Student: The target is a Rha family transcriptional regulator from Pseudomonadota, possibly just one domain of it, and the binder is an antibody Fv.

Target sequence: MDDPNAIINKLGGTSAVAQIFNIKPGSVSEWRHTGIPPARLMYLRLAHPEIFSNVPTESKPRDRAASPA

Starting binder: VH: EVQLVESGGGLVQPGGSLRLSCAASGFTFSRFSMNWVRQAPGKGLEWVGEIGIELVDYTTHYAESVKGRFTISRDDSKNSLYLQMNSLKTEDTAVYYCARGQRKAGFYTDPNDAEAPWGQGTTVTVSS VL: DIVMTQTPLSLSVTPGQPASISCKSSQSVEDDDGTNYLNWVLQKPGQSPQRLIYEASNRASGVPDRFSGSGSGTDFTLKISRVEAEDVGVYYCMQWLEEYTFGQGTKLEIK

Here is the predicted structure of the unmutated complex.
């Protein structure tokens, strides 16, 4: 989940990310190729953690096998 | 109602300094990037520079024609944007406008946040 | 810098007749989401600039429907279907994909 394109698209696209930071849309478009700057990426991880769920959501082997149904 | 009011223009000699102010009201000033744009007499519009919001550490960018001589700052507690102009040249003679940063309508803004208001301008004359 | 080139630089139009202004950018002002970061701005005599068209084709609030914008990428057009006396002024295209740049302006006059 380090693909800058996937992150930007999940946040609503170039203009949506530009609005989060109130920066030029061209800067965000450039990030699709160069990567999101570390400080900006850190902020996004804190403010929008749901789009960075590379770790499986709380799965417990027994809970999956014992799921009431 | 969104309002932007520039002040501080005047007559100054080449090499002199001048500080412009822009008072903002009717919107949450701290959430918008801000721009200075100027217009020399009888000429078109020329972007001077911008300043971002606190989230991006108030990062500034300048046109090459003013870089090193002009400094943009803001005071979010006073809803104010500033332009410090040093080492002024006759070619800096212009009407100076402040302009709220352009936003795309939709996502993180209400409809009025996508408006692109300009102030009425303040005149700077650099002459011997 | 993205250079914006307008043609013509001056128009003299009989009231009621159409007018058309071209704006070409030195590189695309369209992002990878298909948004064209191109506005048209009008400066009426003695006034500050005001936005007419945003994102290439959308009229700003209060702008009459005789104004229309079209185009994408590097080629944009502003059309006025029937010019009125109140339309006099200088029309600028501008891009906001990057640091703002403006066309040279097109002065519209009534003949």
């Amino acid at each position: 989940m380090d693909d800058p394109n996937a992150i930007i698209n999940k946040l609503g696209g170039t203009s949506a990310v530009a609005q989060i930071f109130n920066i030029k849309p061209g800067s965000v478009s450039e990030w699709r190729h160069t990567g999101i700057p570390p400080a900006r990426l850190m902020y996004l991880r804190l403010a929008h953690p749901e789009i960075f769920s590379n770790v499986p959501t709380e799965s417990k082997p027994r809970d999956r096998a014992a799921s009431p149904a | 109602e969104v309002q932007l009011v520039e002040s501080g223009g005047g007559l100054v000699q080449p090499g002199g300094s001048l500080r412009l102010s822009c008072a903002a009201s009717g919107f949450t000033f701290s959430r918008f990037s801000m721009n200075w744009v100027r217009q020399a007499p009888g000429k078109g519009l020329e972007w001077v520079g911008e300043i971002g919001i606190e989230l991006v550490d108030y990062t500034t960018h300048y046109a090459e024609s003013v870089k090193g001589r002009f400094t943009i700052s803001r005071d979010d507690s006073k809803n104010s944007l500033y332009l410090q102009m040093n080492s002024l040249k006759t070619e800096d003679t212009a009407v100076y406008y402040c302009a709220r940063g352009q936003r795309k309508a939709g996502f993180y803004t209400d409809p009025n946040d996508a408006e692109a208001p300009w102030g009425q301008g303040t005149t700077v004359t650099v002459s011997s | 810098d993205i250079v914006m080139t307008q043609t013509p630089l001056s128009l003299s139009v009989t009231p009621g007749q159409p007018a058309s202004i071209s704006c070409k950018s030195s590189q695309s002002v369209e992002d990878d989401d298909g948004t064209n970061y191109l506005n048209w701005v009008l400066q009426k005599p003695g006034q500050s600039p005001q936005r007419l068209i945003y994102e290439a084709s959308n009229r700003a609030s209060g702008v009459p429907d005789r104004f229309s914008g079209s185009g994408s990428g590097t080629d944009f057009t502003l059309k006025i279907s029937r010019v009125e006396a109140e339309d006099v002024g200088v029309y600028y295209c501008m891009q906001w994909l990057e640091e703002y740049t403006f066309g040279q302006g097109t002065k519209l006059e009534i003949k």

Where do they meet?

Tutor: On a mostly helical surface that includes target T14, Q19, F21, K24, P25 and R32. All structures and binding outcomes here are computed predictions, with nothing measured. HC and LC mark the binder's heavy and light chains, each numbered sequentially.

Student: What does LC D32I do in the opening round?

Tutor: Predicted binding is weaker. This CDR-L1 aspartate hydrogen-bonds to target T14 and forms a salt bridge with target R32. Isoleucine can do neither, which may explain the loss, though its modelled placement is uncertain. The starting design remains the baseline.

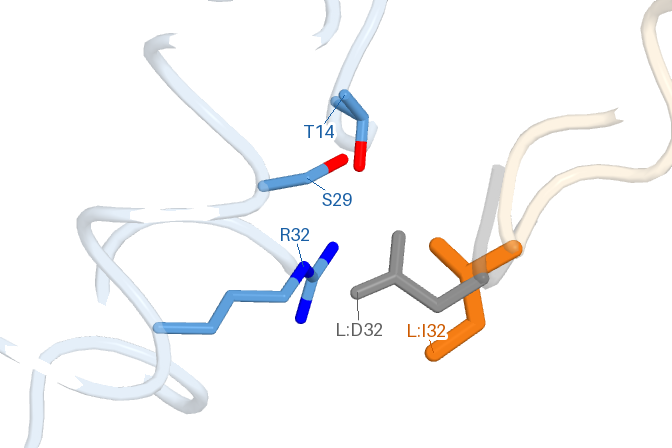
LC D32I, with the old side chain in gray, the new one in orange, and target T14, S29 and R32 in blue. Each close-up shows one of several predicted models, with close polar atoms joined by dashes; the text counts only contacts that most of the models share.

Student: And HC G52Y, in CDR-H2?

Tutor: The modelled interaction gets much stronger, and this becomes the baseline. Glycine has no steady contact, whereas tyrosine rests against target I23 and hydrogen-bonds to the backbone of target K24, apparently filling unused space. Elsewhere, HC T109 gains a hydrogen bond to target Q19, and LC D33 loses contact with target G13.

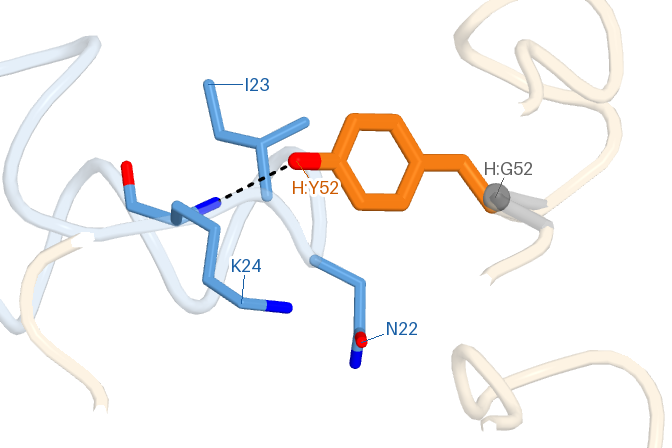
HC G52Y beside target N22, I23 and K24, with the old binder laid onto the new pose.

Student: What about HC L55Y in the same loop?

Tutor: Predicted affinity decreases sharply, so leucine stays. It lies against target F21 and Y43, an aromatic patch suited to a nonpolar side chain. Tyrosine may be too long or too polar there, but the mutant cannot be placed reliably.

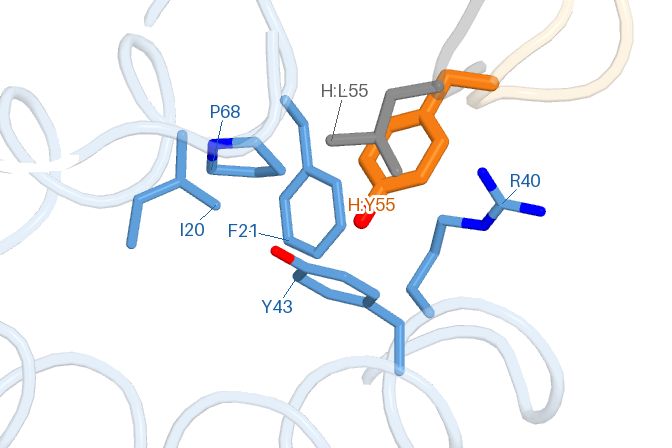
HC L55Y with target I20, F21, R40 and Y43.

Student: How does LC Y37M fare?

Tutor: It is far less likely to bind, by the model, and is dropped. The CDR-L1 tyrosine sits against target P25, and aromatic faces often pair well with proline rings. Flexible methionine probably replaces that flat surface poorly, although its own contacts are uncertain.

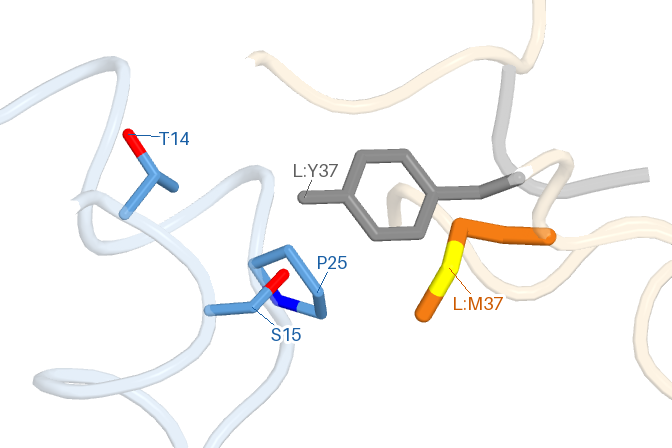
LC Y37M with target T14, S15 and P25.

Student: HC Y108F removes a hydroxyl in CDR-H3. What follows?

Tutor: Predicted binding is much weaker, so tyrosine is kept. It only grazes target Q19, and phenylalanine has no steady contact. HC I53 also loses contact with target N22, and HC T109 loses its hydrogen bond to target Q19. The hydroxyl may help shape the loop, since its direct contacts hardly explain so large an effect.

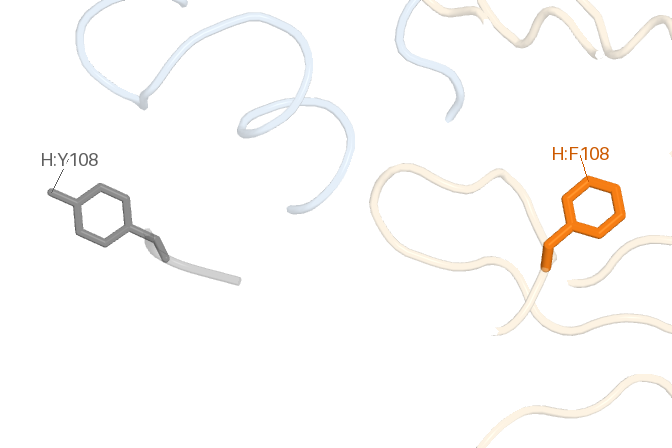
HC Y108F, with the old binder laid onto the new pose and no target residue near enough to draw.

Student: What happens when HC R31E reverses a charge in CDR-H1?

Tutor: Predicted affinity is about the same, and the baseline stands. Both residues hydrogen-bond to target N22 through their own backbone, so the side chain probably matters little. A salt bridge from HC D57 to target R40 disappears without evident cost.

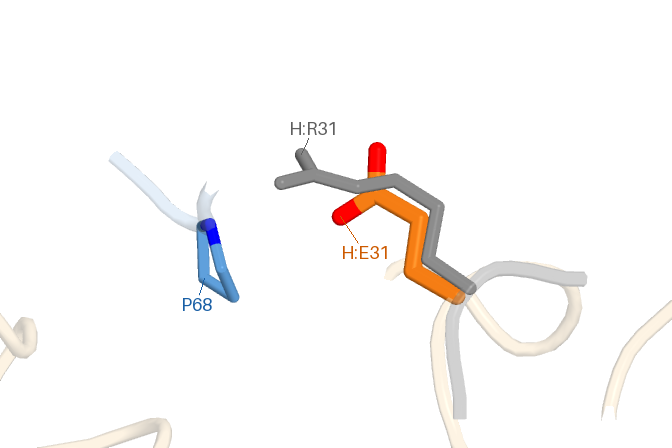
HC R31E with target P68.

Student: And LC L97F, in CDR-L3?

Tutor: Predicted affinity increases, so it joins HC G52Y in the baseline. Phenylalanine keeps leucine's contacts with target P25 and G26, including the backbone-to-backbone hydrogen bond to G26, and also reaches target S29. The broader ring seems to cover this helix better, even though the HC D57 salt bridge to target R40 is lost.

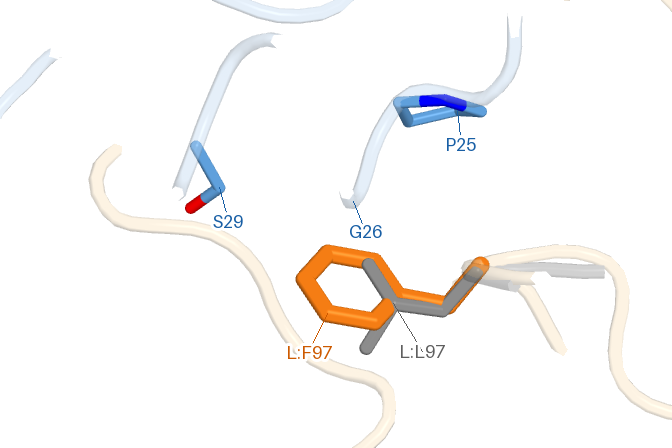
LC L97F with target P25, G26 and S29.

Student: What does HC Y52T do to that baseline?

Tutor: The modelled interaction gets weaker, and tyrosine stays. Threonine holds neither the contact with target I23 nor the hydrogen bond to the target K24 backbone. It has a hydroxyl but, like glycine, presumably lacks the reach.

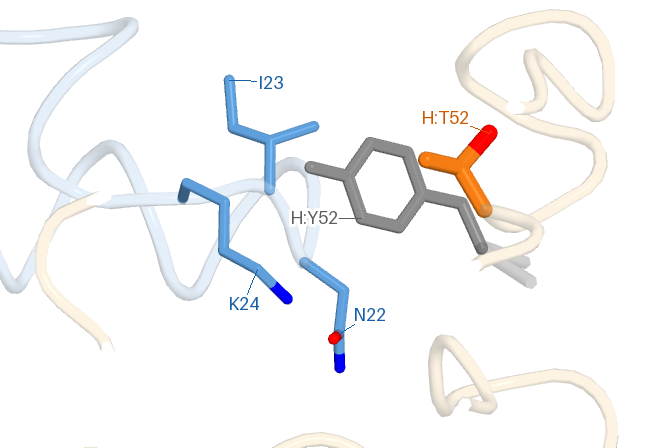
HC Y52T with target N22, I23 and K24.

Student: How about HC T109D, in CDR-H3?

Tutor: Predicted binding is essentially unchanged, and the mutation is not carried forward. In this baseline threonine only brushes target Q19, and aspartate makes no lasting contact, so there seems to be little to lose.

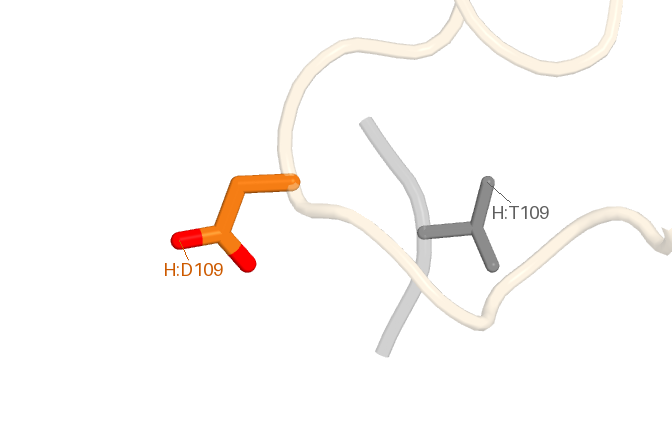
HC T109D, with the old binder laid onto the new pose and no target residue within drawing range.

Student: What comes of LC W96S?

Tutor: The design is less likely to bind, by the model, so tryptophan remains. Its CDR-L3 ring lies against target P25, while serine merely skims target K24 and P25, and LC F97 loses target S29. HC F107 gains contacts with target A16 and Q19, and HC D57 regains its salt bridge, but these apparently cannot make up for the missing ring.

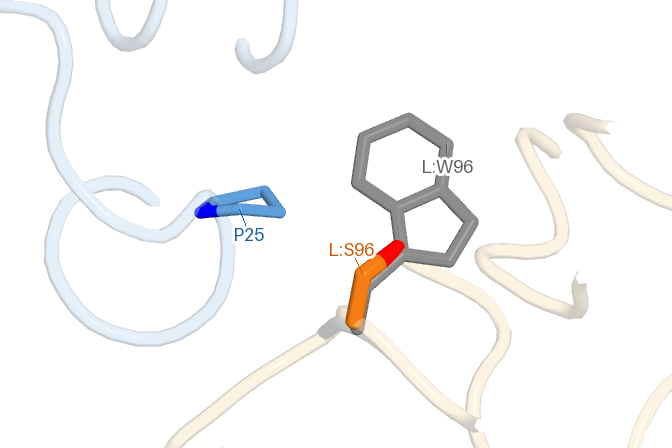
LC W96S with target P25.

Student: LC D31E lengthens an acidic side chain in CDR-L1. What is the result?

Tutor: Predicted affinity decreases greatly, and aspartate is retained. Glutamate still touches target T14 and adds a hydrogen bond to the target S15 backbone, while HC D57 again pairs with target R40. However, LC D32 loses its packing against target R32, and LC D33 loses both its salt bridge to that arginine and its hydrogen bond to the target T14 backbone. The extra carbon probably displaces these acidic neighbours.

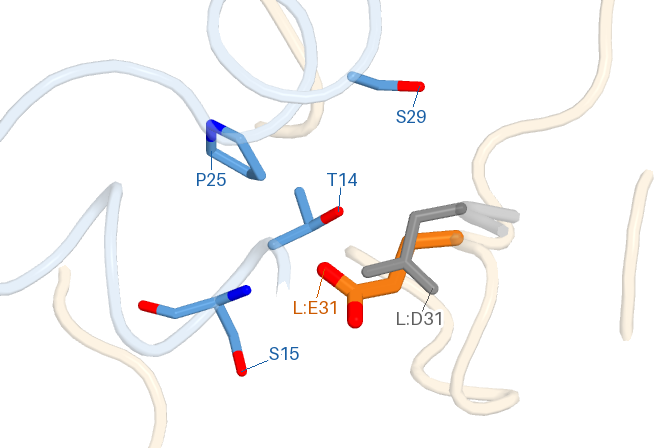
LC D31E with target T14, S15, P25 and S29.

Student: And HC V56W, back in CDR-H2?

Tutor: The modelled interaction gets far weaker, so valine stays. Tryptophan keeps valine's contacts with target F21, I23 and R40, adding target W31 and a hydrogen bond to the F21 backbone. But the hydrogen bonds from HC S33 to target N22 and from HC Y52 to target K24 vanish, as does the LC W96 contact with target P25. Its bulk likely shifts the rest of the interface.

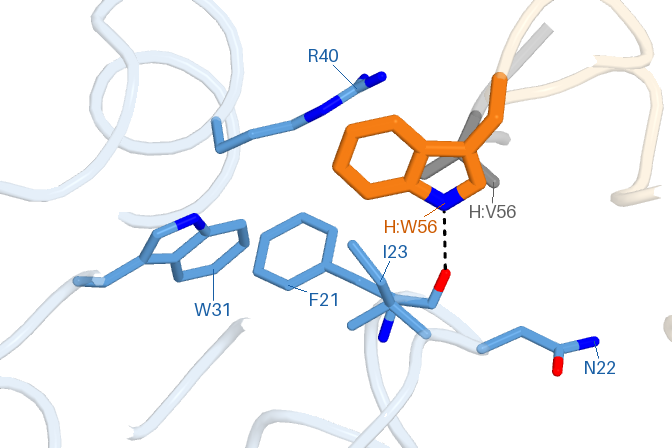
HC V56W with target F21, N22, I23, W31 and R40.

Student: What does the round with HC R31N show?

Tutor: Predicted binding holds about level, and arginine remains. Asparagine makes the same backbone hydrogen bond to target N22. Positive, negative and neutral residues fare alike here, suggesting that this side chain contributes little.

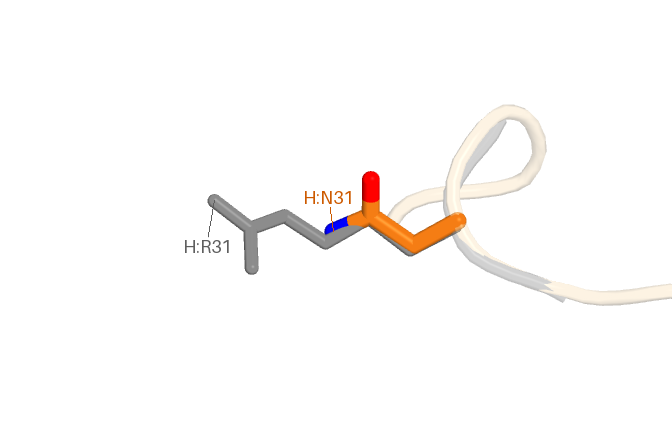
HC R31N, with no target residue close enough to draw.

Student: What about LC E99Y, in CDR-L3?

Tutor: Predicted binding is weaker, so the baseline holds. Both residues make only glancing contact with target K24, so the contacts do not explain it. Glutamate might attract the lysine from a distance.

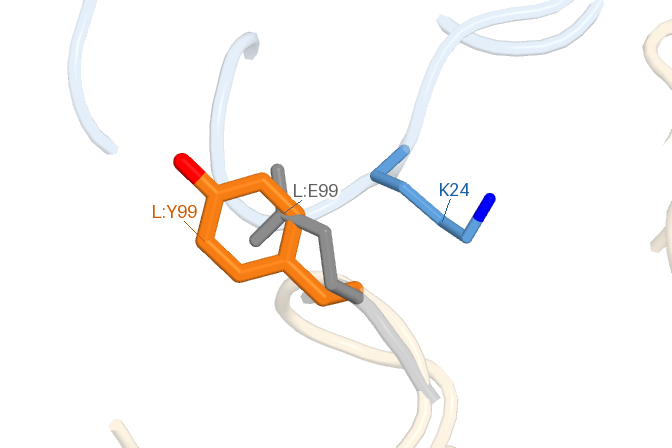
LC E99Y with target K24.

Student: How does LC D32F compare?

Tutor: It is much less likely to bind, by the model, and is set aside. Phenylalanine still lies against target R32 but cannot form aspartate's salt bridge. Together with isoleucine's result, this suggests that nonpolar bulk is no substitute for the charge.

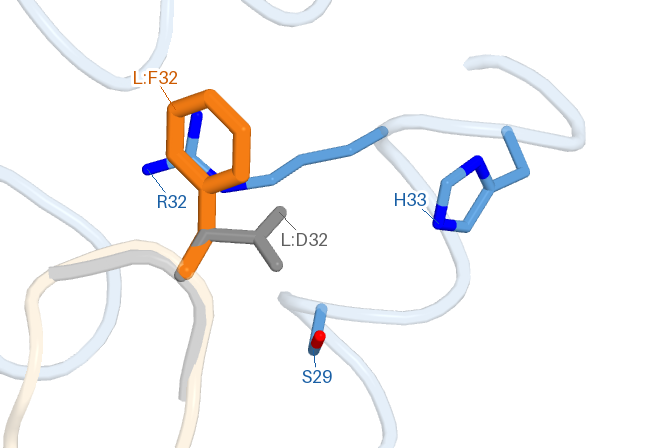
LC D32F with target S29, R32 and H33.

Student: And HC K104P, in CDR-H3?

Tutor: The modelled interaction gets stronger, making this the baseline. Lysine rests against target S15, whereas proline's backbone accepts a hydrogen bond from target Q19. Neighbouring HC R103 gains hydrogen bonds to the side chain and backbone of target S15, and HC D57 recovers its salt bridge, though HC R31 loses its bond to target N22. Proline may hold the loop in a shape that suits this helix.

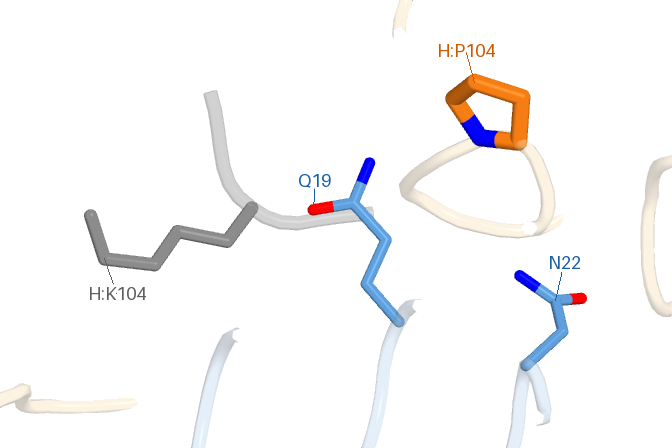
HC K104P beside target Q19 and N22, with the old binder laid onto the new pose.

Student: Which design is best overall?

Tutor: The one carrying HC G52Y/K104P and LC L97F. Its predicted binding is much stronger than the starting design's, and its interface is modelled with confidence.

Final binder: VH: EVQLVESGGGLVQPGGSLRLSCAASGFTFSRFSMNWVRQAPGKGLEWVGEIYIELVDYTTHYAESVKGRFTISRDDSKNSLYLQMNSLKTEDTAVYYCARGQRPAGFYTDPNDAEAPWGQGTTVTVSS VL: DIVMTQTPLSLSVTPGQPASISCKSSQSVEDDDGTNYLNWVLQKPGQSPQRLIYEASNRASGVPDRFSGSGSGTDFTLKISRVEAEDVGVYYCMQWFEEYTFGQGTKLEIK

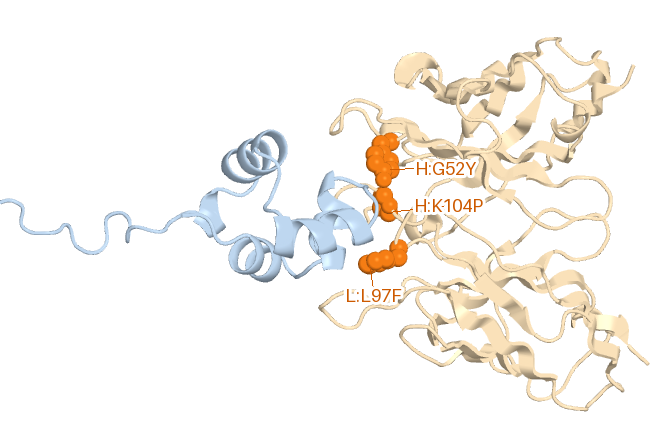
The whole final complex, with the target in pale blue, the binder in pale orange, and the side chains changed by HC G52Y/K104P and LC L97F as orange spheres.

Student: So what does this target want from a binder?

Tutor: The predictions favor aromatic rings around target P25, from LC Y37, W96 and F97, and aspartates at LC 31 to 33 facing target T14 and R32. In CDR-H2 they favor tyrosine at HC 52, reaching target I23 and K24, with the more compact HC L55 and V56 against target F21. HC E50 pairs with target K24, though no mutation tests it. In CDR-H3 they favor proline at HC 104, beside target Q19, and tyrosine at HC 108.

HC 31 and 109 tolerate the substitutions tried. The predictions argue against large rings at HC 55 and 56, smaller residues at HC 52 and LC 96, a longer acid at LC 31, and losing the charge at LC 32 or 99. A mutation that adds contacts of its own can still lower predicted affinity when other residues lose theirs.